The target is a lipocalin-like domain-containing protein from Niabella.

Target sequence: MSIVKHRFSLPQGMIPFLFLCITAGCSKDFFKPYSERIIGRWELYDTNKIGLGSSRIVYSEGSFQFSSDGSFFYTRRSGAQYAGTWRLKKYTVTVTNSEGQQSSEQKHSLLLSATNIEDQQVLAENFDDLNFTGTDRFKAEVSNNFNTVTYKFKRN

Starting minibinder sequence: QKTNAEFAPQFQTAALLFRDAGDDIKKLKKALKAYQQLAKDAADNPFFRGVGEKNVKKLKAKIKKLQ

The predicted pose of the binder on its target:
Amino acid sequence: MSIVKHRFSLPQGMIPFLFLCITAGCSKDFFKPYSERIIGRWELYDTNKIGLGSSRIVYSEGSFQFSSDGSFFYTRRSGAQYAGTWRLKKYTVTVTNSEGQQSSEQKHSLLLSATNIEDQQVLAENFDDLNFTGTDRFKAEVSNNFNTVTYKFKRN
Amino acid sequence: QKTNAEFAPQFQTAALLFRDAGDDIKKLKKALKAYQQLAKDAADNPFFRGVGEKNVKKLKAKIKKLQ
């Protein structure tokens, strides 16, 4: 009588592959939600408009501080100080390819609201598309039918 | 200790009241009460306590001038 012994084992290649993907393939920040990755201080170093007409550019420079509690602080190079709130929202859009096939894509919007502590001036902006372009960099866009304004940030 | 998150919305509410009041003394007194409350609640937060106290002084001076 031949007894075929079948031992319980995990596929050898899958265990090493999964371990390598976790440890070697990604920065620590890749697995974090955007609301955790954005925490800290950032400098707005580039603002660029593509398109027609005038754009109201609410933020053109300065220091942006996002706290985990939802508070937001903005300081212009002039020293003008603003305090307020931020919120990231994940949303789904439908993407149609050249063949007419539809698929879902997730995007992130950033809502900023800040009020000048001296004169009560309000700066509010909804960035409709935010993406991290590196561990210490992100870009955010505001688009309409006529133009797109792209804002680039680097971590301090 | 309380954090800036607890005071930022409270500040923004008070600031809106001040901005929208114009020269209306009743509305200016509502803004004054809001900034007094901010300064009291933020007693241990130097940034928002200072914001509250400074705006209380501004509002008291404006109300006095209008009366």
């Amino acid at each position: 009588m031949s007894i075929v012994k079948h031992r319980f084992s995990l596929p050898q290649g899958m265990i090493p592959f999964l371990f390598l993907c976790i440890t070697a393939g990604c920065s620590k920040d890749f697995f974090k939600p955007y609301s955790e990755r954005i925490i800290g201080r950032w400098e707005l170093y580039d603002t660029n408009k593509i398109g027609l007409g005038s754009s109201r550019i609410v933020y053109s420079e300065g220091s942006f501080q996002f706290s985990s509690d939802g508070s937001f602080f903005y300081t212009r190079r002039s020293g003008a100080q603003y305090a307020g709130t931020w919120r990231l929202k994940k949303y789904t859009v439908t993407v149609t390819n050249s063949e007419g096939q539809q698929s879902s894509e997730q995007k992130h919007s950033l809502l900023l609201s800040a009020t000048n502590i001296e004169d009560q001036q309000v700066l509010a902006e909804n960035f409709d598309d935010l993406n991290f372009t590196g561990t210490d960099r992100f870009k955010a866009e505001v688009s309409n039918n006529f133009n797109t304004v792209t804002y680039k940030f680097k971590r301090n | 200790q309380k954090t800036n998150a607890e005071f930022a919305p409270q500040f923004q509410t008070a600031a809106l009241l001040f901005r929208d009041a114009g020269d209306d003394i009743k509305k200016l007194k509502k803004a004054l009460k809001a900034y007094q409350q901010l300064a009291k609640d933020a007693a241990d937060n130097p940034f928002f306590r200072g914001v509250g106290e400074k705006n209380v002084k501004k509002l008291k001076a404006k109300i006095k001038k209008l009366q």

Every structure and outcome here is a computed view of the interface, not a laboratory measurement.

## Variant 1: T3->Y

Where T3->Y is made, the binder's predicted affinity drops. T3, in a binder loop, hydrogen bonds to target D69. The tyrosine gives up that bond and lies against target F73. Nearby contacts rearrange too: binder A5 leaves target D69 and forms a backbone hydrogen bond with target S71. The new contacts apparently do not repay the lost hold on D69. The starting design remains the template, the best design so far and the basis for the next variant.

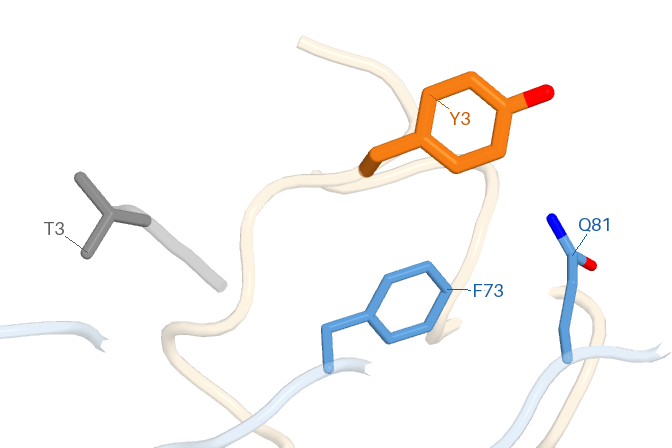
T3->Y with the old binder laid onto the new pose, showing the old side chain in gray, the new one in orange, and target F73 and Q81 in blue. In every panel, a dashed line is a polar contact in that particular model; a bond that most other predictions lack is treated as absent in the text.

## Variant 2: K54->R

The predicted outcome of K54->R for engagement of the target is essentially no change. In binder helix 3, lysine and arginine each form a salt bridge with target E118, which suggests that either positive side chain serves. The template keeps K54.

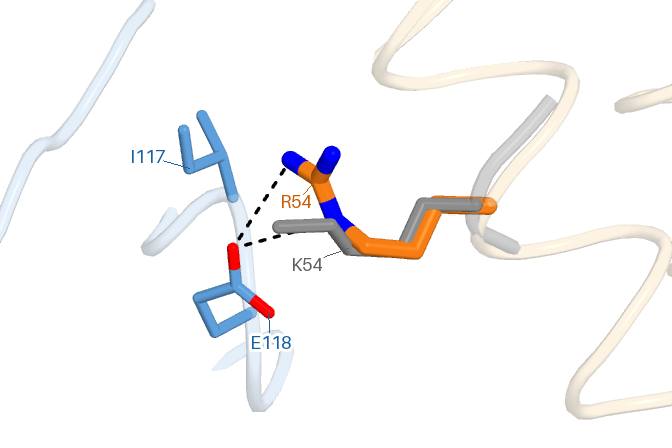
K54->R beside target I117 and E118.

## Variant 3: F18->W

With F18->W, the binder's modelled association with the target seems to improve. Both rings rest against target Q120 from helix 1, so no new partner explains the gain. The larger indole may simply cover the glutamine side chain more fully. W18 enters the template.

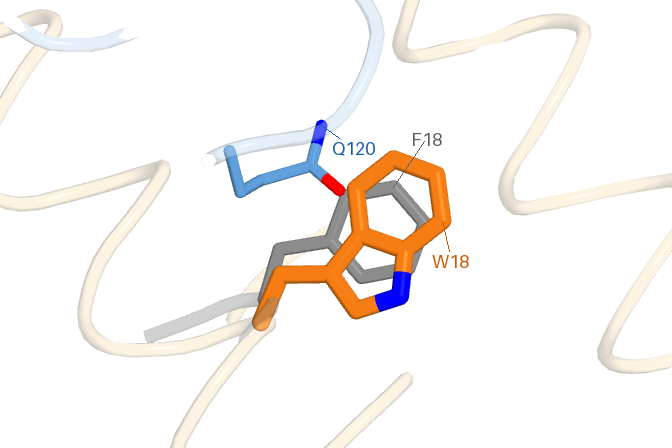
F18->W beside target Q120.

## Variant 4: K2->M

Where K2->M is made, predicted affinity is about preserved. Neither side chain makes a lasting contact with the target from this loop at the binder's N terminus, so exchanging a charge for a hydrophobic group probably goes unfelt at the interface. K2 stays.

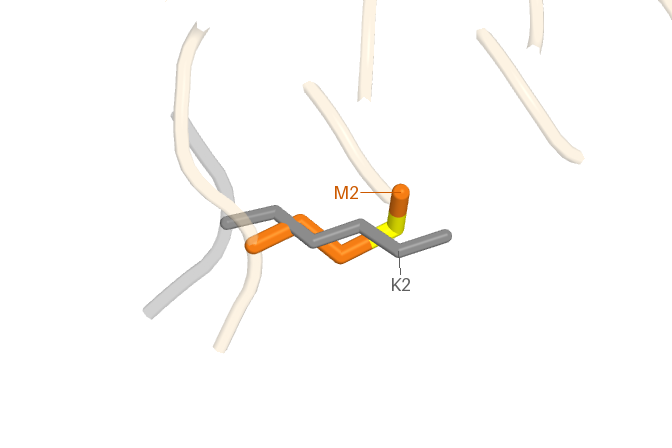
K2->M, with no target residue near enough to be drawn.

## Variant 5: A8->V + F11->L

The computed outcome of A8->V + F11->L for engagement of the target is an improvement. In helix 1, A8 touches only target G84, whereas valine spans A83, G84 and T85. Glycine has no side chain, which plausibly leaves room on this strand for valine's branches. Position 11 shrinks instead: leucine keeps target T115 but lacks phenylalanine's contacts with A83 and I117.

Elsewhere, binder L16 reaches target V122, binder P9 leaves target T85, and binder Q12 loses target G84 and its hydrogen bond to T115. Redistributing bulk may seat the helix better, though neither replacement can be credited alone. Both join the template.

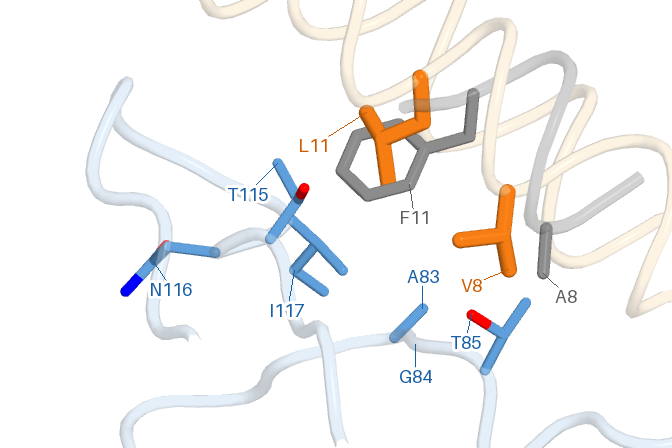
A8->V + F11->L with target A83, G84, T85, T115 and I117.

## Variant 6: V8->M + L11->R + Q12->R

With V8->M + L11->R + Q12->R, modelled association deteriorates sharply, and the binder cannot be placed reliably. In the template, V8 covers target A83 to T85, L11 meets target T115, and Q12 hydrogen bonds to target S113 while touching V122. Three long side chains, two of them charged, may be too much for this uncharged strand surface, but their effects cannot be separated. None is kept.

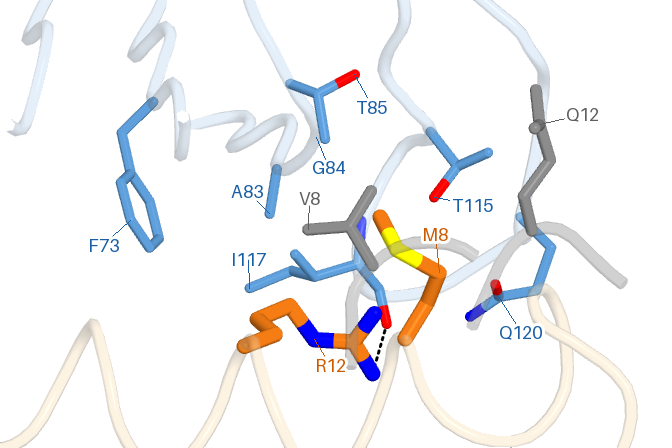
V8->M + Q12->R, with target residues including A83, G84, T85 and T115.

## Variant 7: F48->L

Where F48->L is made, predicted affinity falls steeply. From helix 3, F48 nestles against target F73 and A83; with leucine, no dependable binding arrangement emerges. Leucine is also hydrophobic, so this single replacement suggests that the size or flat aromatic face of phenylalanine matters. The template retains F48.

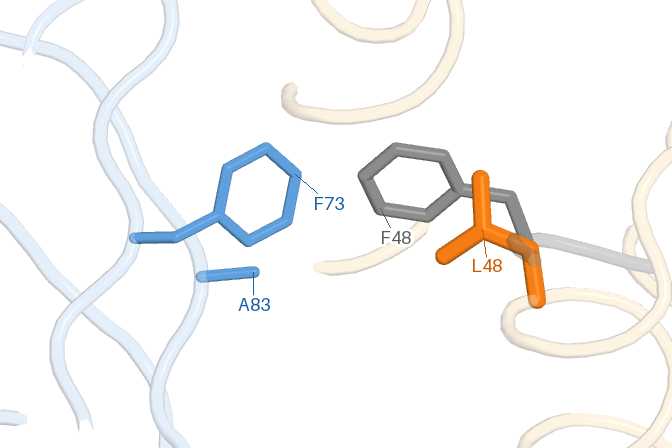
F48->L near target F73 and A83.

## Variant 8: A5->H + L11->T + W18->Y

The predicted outcome of A5->H + L11->T + W18->Y for engagement of the target is a large loss. The original helix 1 residues touch target D69, T115 and Q120, respectively, while the variant's position on the target is uncertain. Histidine may crowd the D69 loop, and the two smaller side chains may cover less surface, but no single cause is isolated. The template stands.

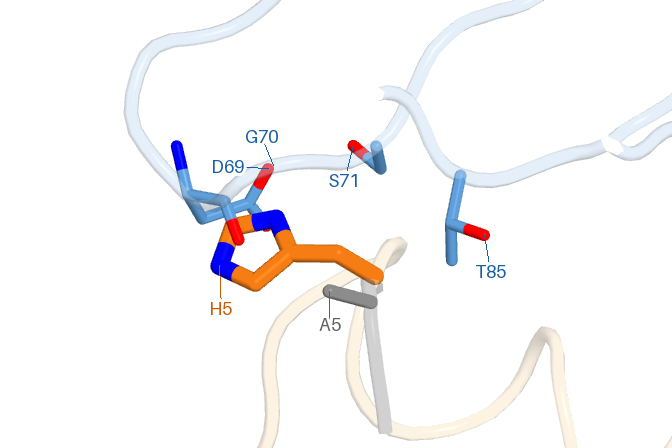
A5->H near target D69, G70, S71 and T85, with the variant laid onto the template's pose.

## Variant 9: R19->K

With R19->K, computed association seems to weaken. In the template, R19 of helix 1 lies against target Q120, which lysine only grazes. Since the charge is unchanged, arginine's longer reach and flat guanidinium group are the likely advantages against the glutamine. R19 is retained.

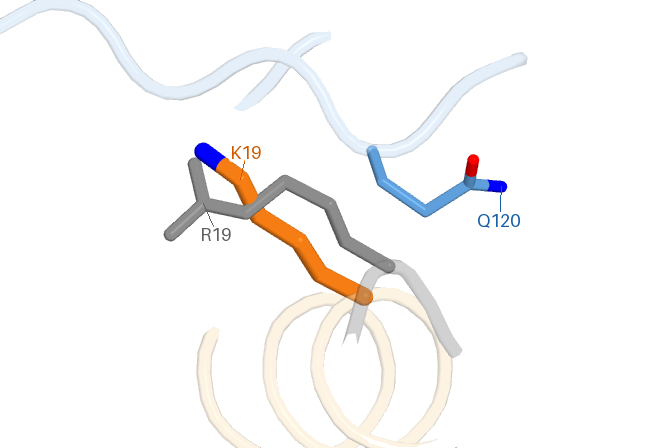
R19->K next to target Q120.

## Variant 10: A5->V + F47->E

Where A5->V + F47->E is made, expected affinity drops a long way. Valine in helix 1 keeps alanine's contact with target D69 and adds a backbone hydrogen bond to it. In helix 3, F47 touches target F73 and I117, whereas glutamate reaches only F73, although binder L11 picks up I117. Stripping water from a carboxylate beside nonpolar side chains is a plausible cost, but valine may contribute too. Neither replacement is carried forward.

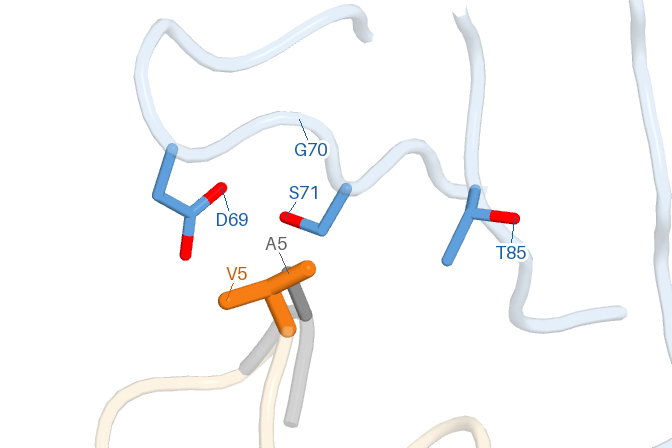
A5->V with target D69, G70, S71 and T85.

## Variant 11: F47->I

The modelled outcome of F47->I for engagement of the target is little change. Like glutamate, isoleucine keeps target F73 and loses I117. That lost contact is therefore unlikely by itself to explain the previous variant, and position 47 appears to accept a nonaromatic hydrophobic side chain. The template keeps F47.

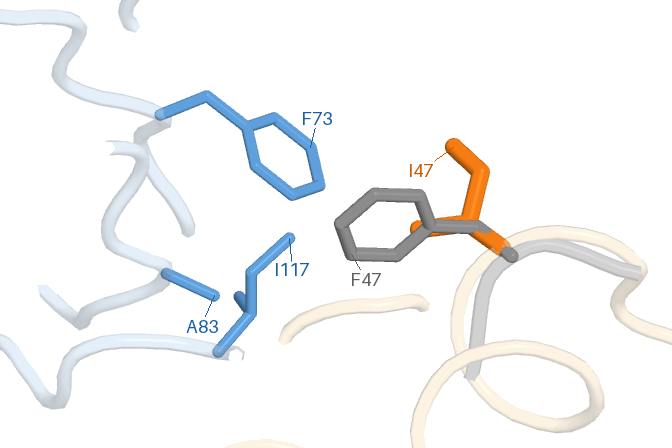
F47->I among target F73, A83 and I117.

## Variant 12: A15->V

With A15->V, predicted association deteriorates greatly. A15 in helix 1 sits against target Q120. Valine keeps that contact and adds target T115, while binder L16 loses target V122. The extra bulk may prop the helix away from the strands, and valine also suits a helix less well than alanine does. An added contact need not mean a better fit, and A15 stays.

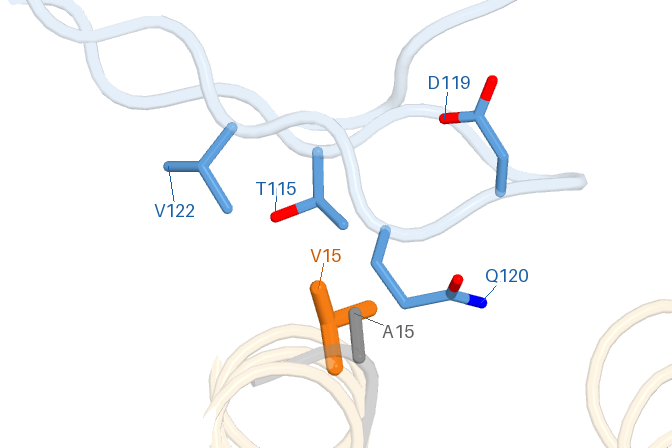
A15->V with target T115, D119, Q120 and V122.

## Variant 13: A15->P + W18->Y + F48->K

Where A15->P + W18->Y + F48->K is made, computed affinity plunges, and the complex has no trustworthy geometry. The replacements alter two binder residues that meet target Q120 and the ring that meets target F73 and A83. Proline can distort helix 1, and lysine brings a charge to a nonpolar patch. Either could be costly, given the single replacements at 15 and 48, while the tyrosine's share is unknown. The template is unchanged.

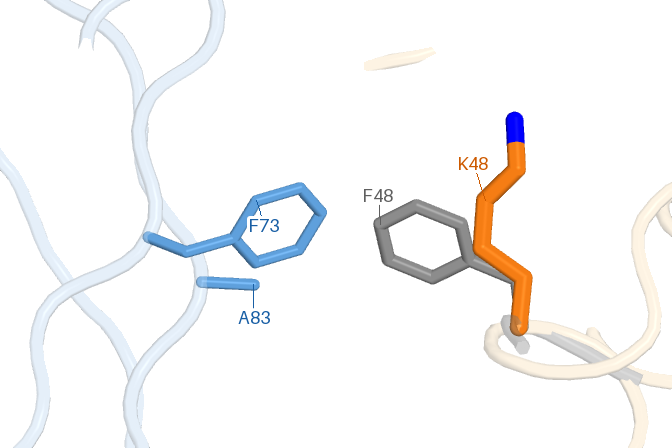
F48->K near target F73 and A83, with the variant laid onto the template's pose.

## Variant 14: P9->K + Q12->A + K54->R

The predicted outcome of P9->K + Q12->A + K54->R for engagement of the target is a gain. In helix 1, position 9 has no persistent target contact before or after. Q12 gives up its hydrogen bond to target S113 and its contact with V122, and the alanine just brushes T115. R54 preserves the salt bridge to target E118. Elsewhere, binder L11 gains target I117, binder K58 gains a salt bridge to target E118, and binder L16 leaves target V122.

Removing a proline and adding an alanine may make helix 1 more regular. K54->R alone is neutral on the earlier template, which hints at the other two replacements without isolating either. All three enter the template.

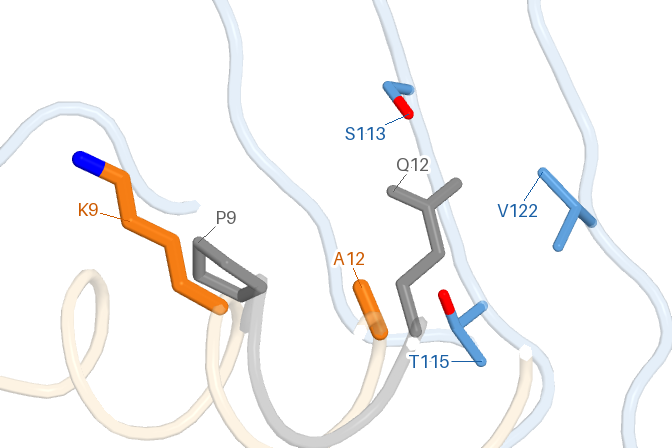
P9->K + Q12->A with target S113, T115 and V122.

## Variant 15: K58->R

With K58->R, modelled association seems to hold. K58 in helix 3 forms both a salt bridge with target E118 and a hydrogen bond to its backbone. Arginine keeps only the salt bridge, and binder R19 loses its contact with target Q120. Charge pairing may be the main contribution of position 58. The template keeps K58.

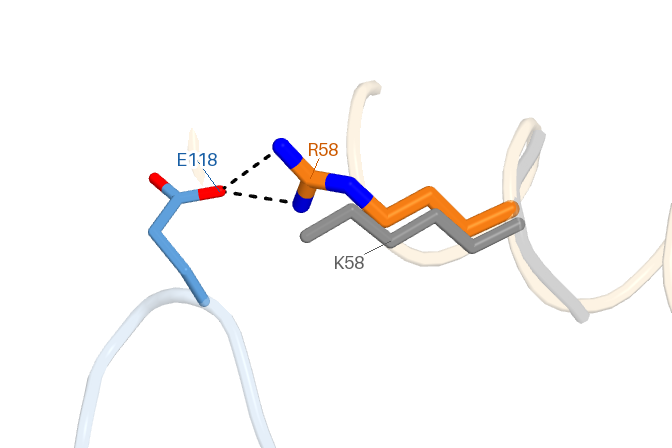
K58->R beside target E118.

## Variant 16: N4->L + W18->L + F47->Y

Where N4->L + W18->L + F47->Y is made, predicted affinity falls heavily, and the binder's placement becomes unreliable. In the template, N4 makes a backbone hydrogen bond with target D69, W18 covers target Q120, and F47 meets target F73 and I117. Losing the broad indole or burying a tyrosine hydroxyl could hurt, but the contacts do not identify the cause. None of the three is kept.

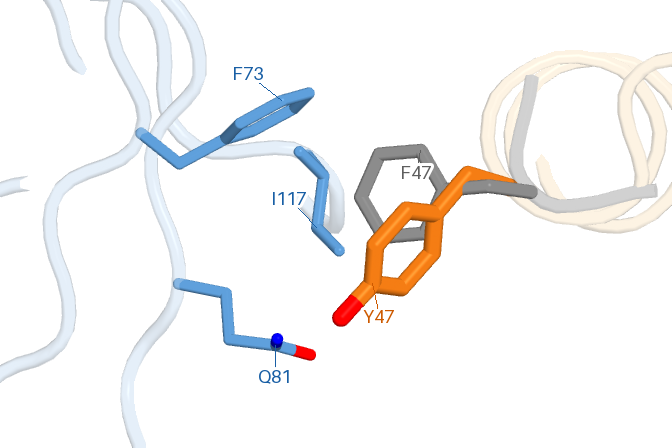
F47->Y near target F73, Q81 and I117, with the variant laid onto the template's pose.

## The resulting design

The best design overall is variant 14, which carries A8->V + P9->K + F11->L + Q12->A + F18->W + K54->R. It is predicted to bind far better than the starting design, and its interface is modelled with confidence.

Final sequence: QKTNAEFVKQLATAALLWRDAGDDIKKLKKALKAYQQLAKDAADNPFFRGVGERNVKKLKAKIKKLQ

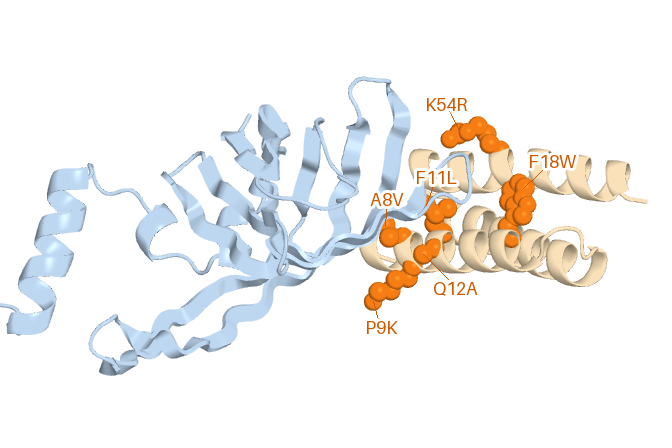
The whole final complex, with the target in pale blue, the binder in pale orange, and side chains that differ from the start as orange spheres.

## What the target wants from a binder

The predictions favor hydrophobic side chains of well-matched size across the target's strands. On binder helix 3, F48 meets target F73 and A83, and even leucine is a poor substitute. Binder F47 and V51 extend this patch to target I117, with isoleucine tolerated at 47. On helix 1, V8 and L11 are favored as a pair, the valine over target A83 to T85 and the leucine against target T115 and I117.

Around target Q120, the preferred binder residues are a small alanine at 15, a broad tryptophan at 18, and arginine rather than lysine at 19. Polar contacts secure the target's loops: binder residues 3 to 5 hold target D69, binder N55 hydrogen bonds to the backbone of target I117, and lysine or arginine at binder positions 54 and 58 pairs with target E118. K9 and A12 are favored in combination with R54, perhaps for the sake of the helix.

The predictions argue against tyrosine at binder position 3, added bulk at 15, and loss of the ring at 48. Less certainly, because the evidence comes from combined replacements, they also discourage proline in helix 1, smaller side chains at 18, arginines at 11 and 12, and a negative charge at 47.